A tyrosine on one of the target's helices stood out in the binding site, with side chains from two binder helices resting against it. The target was a beta-lactamase hydrolase-like protein phosphatase-like domain-containing protein from Nostocales, and the binder was a helical miniprotein of 85 residues.

Target sequence: MTDFKKVSNDLSIAGQISSDELKQLSIEGFKSVLNLRSPDENGFVHDEKQEAQIVGLEYTNIPLNSQAANQKLTAEAIQAIEKLPKPILIHCAGGARAGGIALIAEAIQADLTYEQVAQKANELGINLEQPHLKQFLLEKFAARQN

Starting binder sequence: SSEAEEVERLRRELDRVLFEALEEIEAQEGQGPGLATFVLTVLVLRAEKALEKPTYEERIASLEKVVREAEELLRELRARRAANQ

Predicted complex (target, then binder):
């Protein structure tokens, strides 16, 4: 069984989930799945959307590509969390991408301080060293300089 | 209008503070600034949401809040650098 980590009442995170786990999520009252894997990455489960729909879960895929900086997709993942019916299960391959995105969303929603972000990341085992966030910042400030 | 000018002033002030925070993060690279990068990302996103508020009054209030949070982050980064000297 994949371990699900609860970030908030609305958001839980995991690594790759199975068809049986999708069914269990539906039984437990989850409403949607946010998959952050890229369709071309090794181990992507191509029928996951159909399996989620079969068990009544809304499904969205926002492919956070680990090899290319794509700051639009980070913003899109946050927007998807705002729109998707809750509770949401957010997943990737090992859980790291899911953890980062969920913590950003929670920090925004719950207005978390620097210390609260640090404590929550530590409690949940979320790695805050994510190169795409620095690239996101560099792009934003380059655009503002114009 | 004076309200539009105030929004623009706050936006420019916020951009300055956020950019200074990024400079501090880069100056402290290799000294564990990863949490600050994450928090700065959150503040940039909150700034974008503040600008989407429907009224000037709401935009001003939201921007003022994000400015205070960005200034707090910048103060913490500068204090950390001073303590390491």

Binder helix 2 lay along a largely hydrophobic target surface that included this tyrosine, Tyr114, while helix 1 covered target Leu137 and Phe141 and helix 3 reached Tyr114 and Asp111. All structures were computed, and each effect reflects a model's rating of the interface rather than a measurement. Every candidate carried one binder edit and was compared with the incumbent, the best design so far.

The first candidate changed Ala36 to Ile in helix 2 and ranked about level with the starting design. Alanine had only grazed target Tyr114, whereas isoleucine packed against it, but binder Val44 lost contact with target Phe141. The start remained the incumbent.

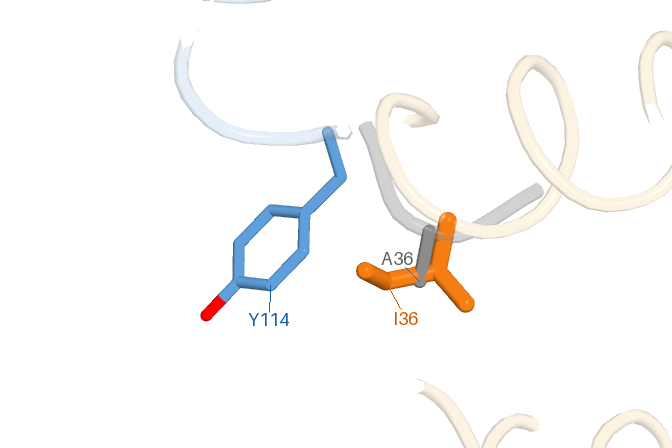
Ala36 to Ile beside target Tyr114, with the old side chain gray, the new one orange and the target blue. These views use one predicted model apiece and draw its polar contacts as dashes; the description keeps to bonds found in a majority of the models.

Changing Val42 to Lys in helix 2 was predicted to destabilize the complex severely. Valine had rested on target Ile104 and Ala107, a nonpolar patch where burying a charge would probably be costly. The candidate could not be placed reliably on the target, so its contacts were unknown.

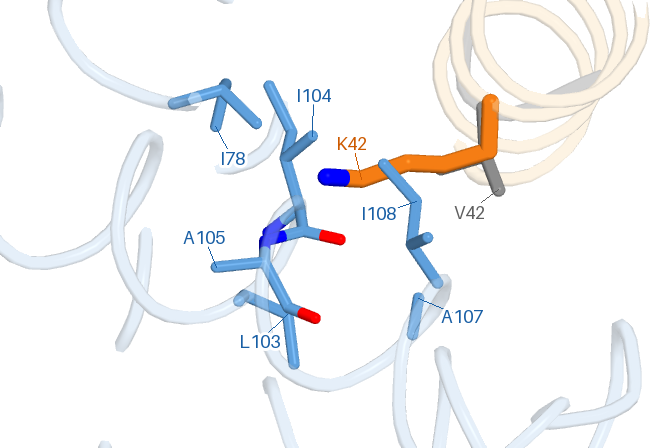
Val42 to Lys, overlaid on the incumbent's pose near target Ile104, Ala107 and Ile108.

Arg46 to Lys, a turn further along helix 2, ranked far higher and became the incumbent. Arginine had formed a salt bridge with target Asp111 and a hydrogen bond to the backbone of Ala107. Lysine kept the bridge, gave up the hydrogen bond and packed against target Ile108, while binder Val39 gained contact with target Val117. The slimmer side chain may have let the helix settle more snugly.

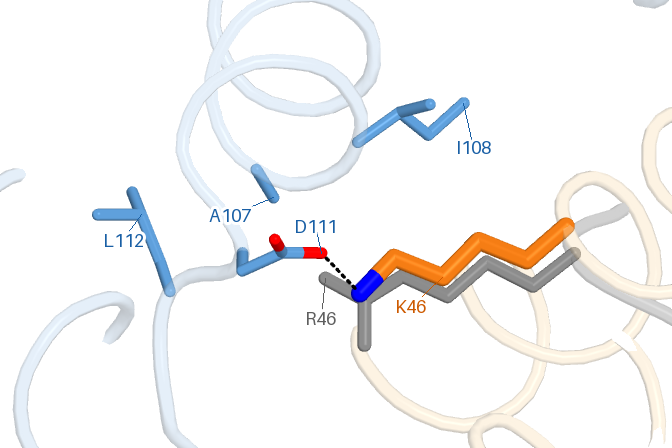
Arg46 to Lys with target Ala107, Ile108 and Asp111.

The candidate carrying Phe38 to Arg in helix 2 ranked far lower. The ring had occupied a pocket lined by target Gly100, Leu103, Ile104, Val117, Leu128 and Leu133. No trustworthy arrangement emerged with arginine, plausibly because this oily pocket offered its charge no partner.

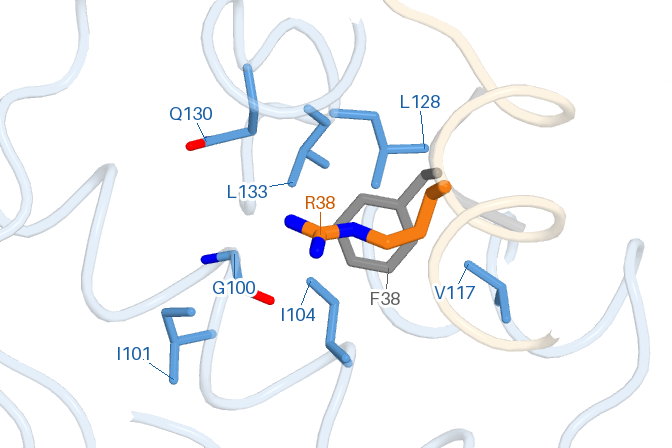
Phe38 to Arg, overlaid on the incumbent's pose among target Ile104, Val117, Leu128 and Leu133.

In helix 1, Glu26 to Asp left the ranking essentially unchanged and was not kept. Glutamate had leaned against target Lys134, and the shorter aspartate formed a salt bridge with it. Ion pairs compete with water, which may explain why this one added nothing evident.

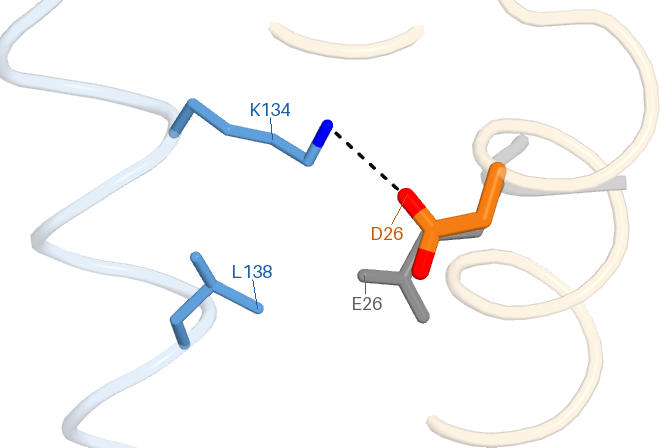
Glu26 to Asp near target Lys134 and Leu138.

Back in helix 2, Phe38 to Leu was predicted to stabilize the complex and joined Lys46 in the incumbent. Leucine retained target Leu103, Ile104 and Leu133 but no longer reached Gly100, Val117 or Leu128, and binder Thr41 gained contact with target Ile104. Considered alongside arginine, this suggested that the pocket needed a nonpolar occupant whose fit mattered more than its size.

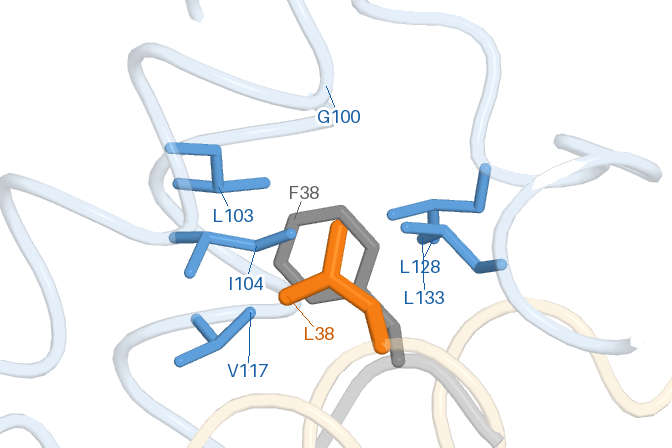
Phe38 to Leu among target Leu103, Ile104, Val117 and Leu133.

Val44 to Trp, also in helix 2, ranked lower. Both side chains touched target Lys140 and Phe141, but tryptophan exchanged Leu137 for Phe136. The salt bridge to target Lys134 passed from binder Glu29 to Glu26, and binder Leu45 and Glu76 lost their respective contacts with target Phe136 and Tyr114. The bulky indole seemed to have shifted the wider interface.

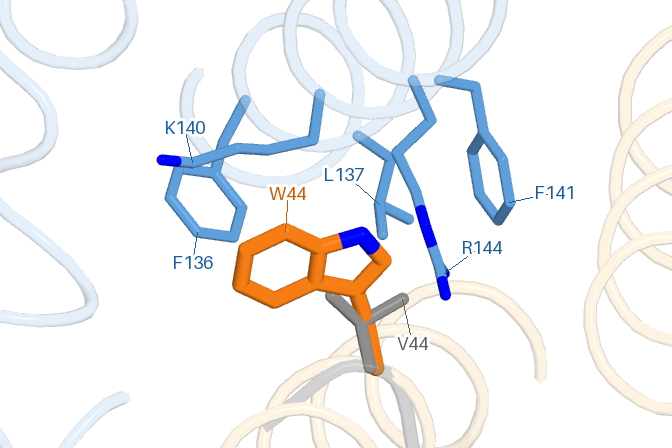
Val44 to Trp with target Phe136, Leu137, Lys140 and Phe141.

No appreciable change in rank followed Val39 to Met in helix 2, so valine stayed. The longer, flexible methionine met the same target residues, Tyr114 and Val117. Elsewhere, binder Gly34 lost its backbone hydrogen bond to target Glu129, and binder Leu45 parted from target Phe136.

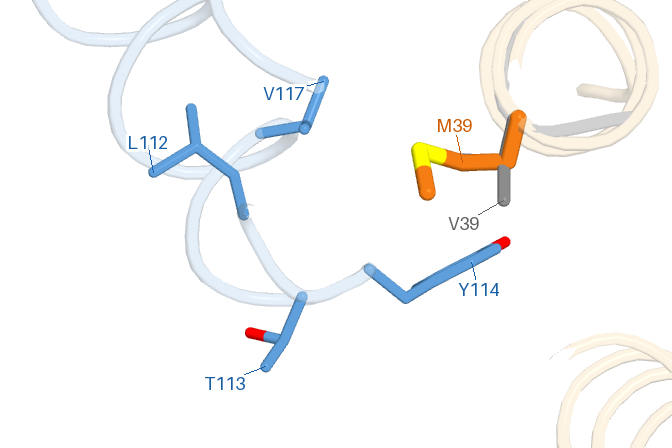
Val39 to Met beside target Tyr114 and Val117.

Shortening Leu22 to Val in helix 1 was predicted to destabilize the complex. Leucine had spanned target Leu137 and Phe141, while valine reached only Phe141. Binder Val44 also slipped from target Leu137, and binder Leu45 from target Phe136, so leucine's reach probably supported the surrounding hydrophobic cluster.

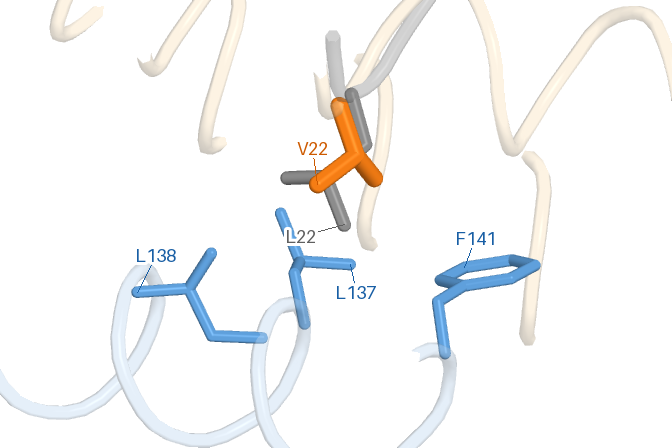
Leu22 to Val near target Leu137 and Phe141.

With Leu40 to Ile in helix 2, the candidate ranked lower. Either isomer contacted target Leu137, but the binder lost the Glu29 salt bridge to target Lys134, the Gly34 hydrogen bond to target Glu129 and the Val39 contact with target Val117. Isoleucine branches next to the backbone, which may have altered how the helix sat.

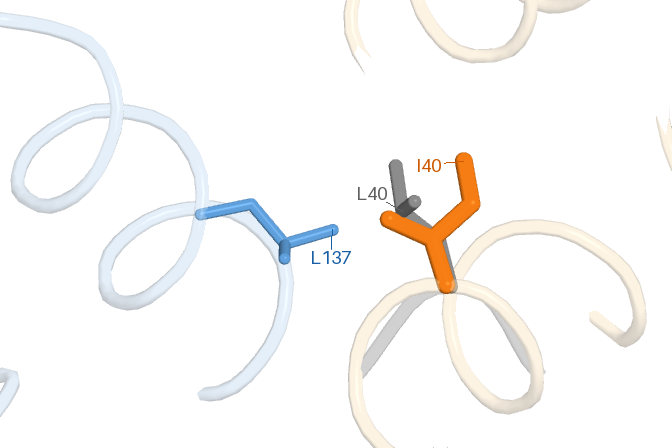
Leu40 to Ile against target Leu137.

Leu35 to Ile, near the start of helix 2, also ranked below the incumbent. Contacts with target Tyr114, Val117, Ala118 and Leu128 persisted. Binder Val44 and Leu45 lost target Leu137 and Phe136 respectively, while binder Asp15 and Phe19 gained interactions with target Arg144, and binder Arg80 hydrogen-bonded to target Tyr114. These mixed changes gave no clear explanation.

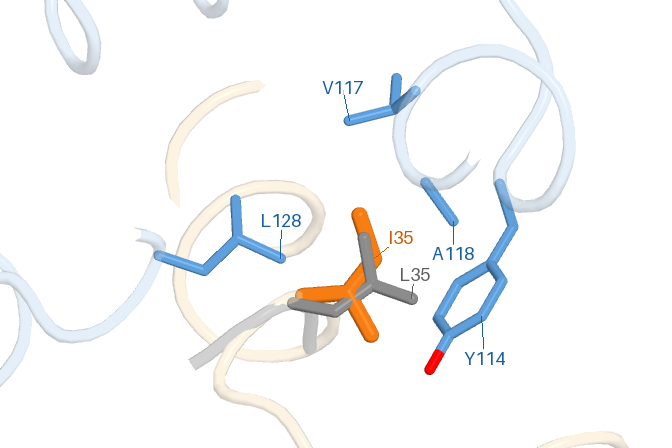
Leu35 to Ile among target Tyr114, Val117, Ala118 and Leu128.

In helix 3, Glu69 to Gly was predicted to be roughly neutral and was set aside. It removed a negative charge near target Asp111, but glycine made no lasting contact, and binder Leu22 lost target Leu137. Any relief from repulsion may have been offset by glycine's poor helix propensity.

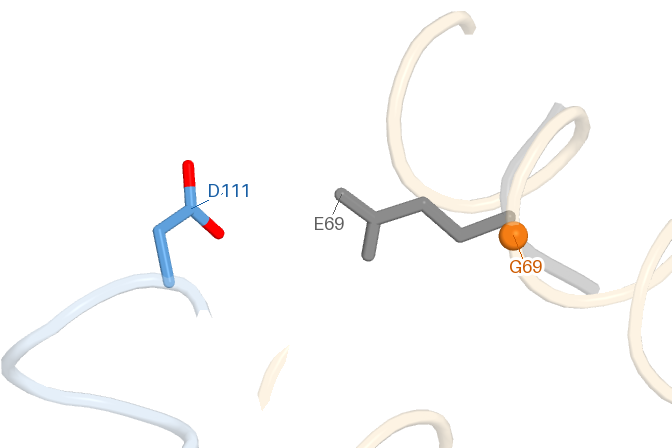
Glu69 to Gly near target Asp111.

Pro33 to Arg, in the loop before helix 2, ranked about the same, leaving the incumbent in place. Proline had brushed target Glu129, whereas arginine lay near the like-charged target Lys134. Binder Arg80 gained a hydrogen bond to target Tyr114, but the binder lost its Glu29 bridge, its Gly34 hydrogen bond and the Thr41 contact with target Ile104. The contacts did not explain this tolerance.

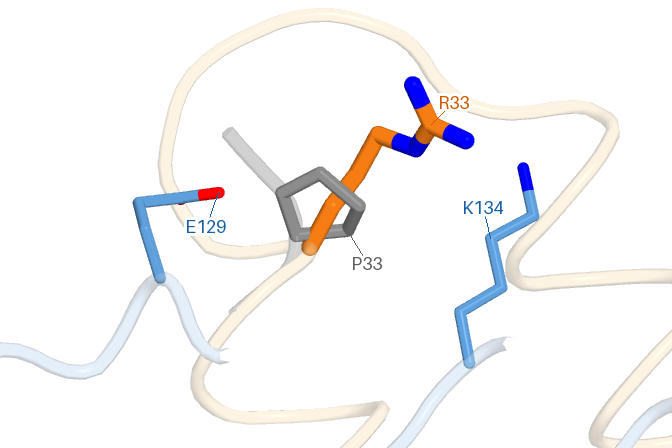
Pro33 to Arg with target Glu129 and Lys134.

The candidate with Glu76 to Ile in helix 3 ranked higher and took over as incumbent. Glutamate had touched target Tyr114 while holding its charge close to target Glu115. Isoleucine kept the tyrosine contact, probably benefiting from both a more nonpolar surface and the removal of that repulsion.

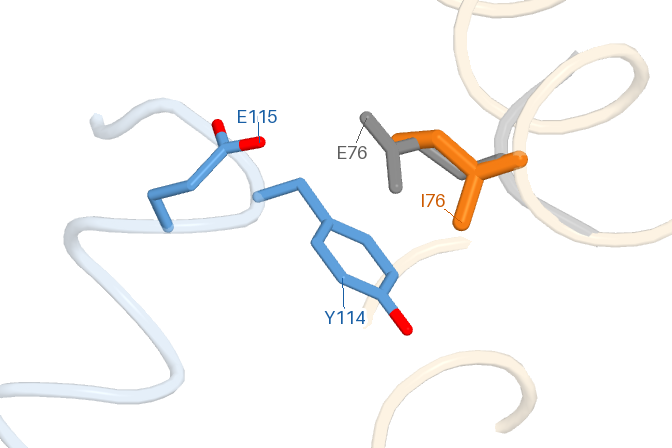
Glu76 to Ile beside target Tyr114 and Glu115.

Editing Phe19 to Met in helix 1 made little difference to the ranking, and phenylalanine was retained. Methionine still met target Phe141 but not Gln145, and the binder's Gly34 hydrogen bond disappeared. An aromatic ring therefore appeared dispensable here.

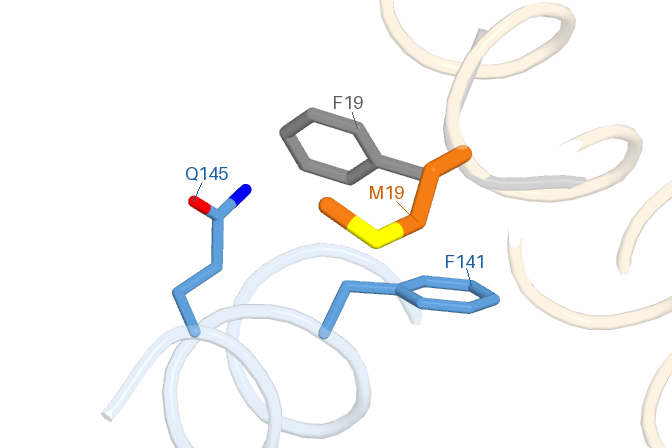
Phe19 to Met near target Phe141 and Gln145.

Glu69 to Ile in helix 3 was predicted to destabilize the complex. Like glycine, isoleucine removed the charge near target Asp111 without forming a persistent contact, and this time binder Gly34 lost its hydrogen bond to target Glu129. As neither replacement helped, the apparent repulsion was probably a minor burden, though the contacts left the drop unexplained.

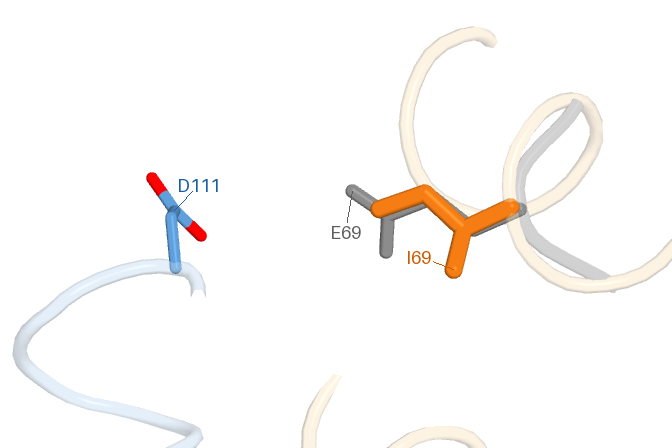
Glu69 to Ile near target Asp111.

The best design overall combined Arg46 to Lys, Phe38 to Leu and Glu76 to Ile. It ranked far higher than the start and had a confidently predicted interface.

Final binder sequence: SSEAEEVERLRRELDRVLFEALEEIEAQEGQGPGLATLVLTVLVLKAEKALEKPTYEERIASLEKVVREAEELLRILRARRAANQ

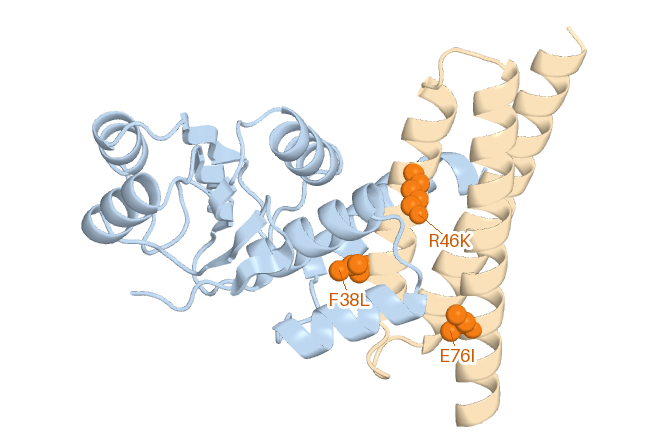
The final complex, with the target pale blue, the binder pale orange and binder Leu38, Lys46 and Ile76 as orange spheres.

Against this target, the predictions favored a hydrophobic face on binder helix 2. Leu38 and Val42 covered the patch around target Ile104, Leu35 and Val39 met target Tyr114 and Val117, and Leu40 and Val44 joined Leu22 of helix 1 around target Leu137 and Phe141. Leucine was preferred to a beta-branched replacement at binder positions 22, 35 and 40, and to phenylalanine at 38. Beside this core, the predictions favored lysine at binder position 46, pairing with target Asp111 while lying against Ile108, and nonpolar isoleucine at 76, next to target Tyr114 and Glu115.

They disfavored positive charge at binder positions 38 and 42 most strongly, followed by edits such as bulky tryptophan at 44, shorter valine at 22 and isoleucine at 69. Binder positions 19, 26, 33, 36 and 39 tolerated the replacements tried without gaining from them, so an added contact alone was a poor guide to predicted stability.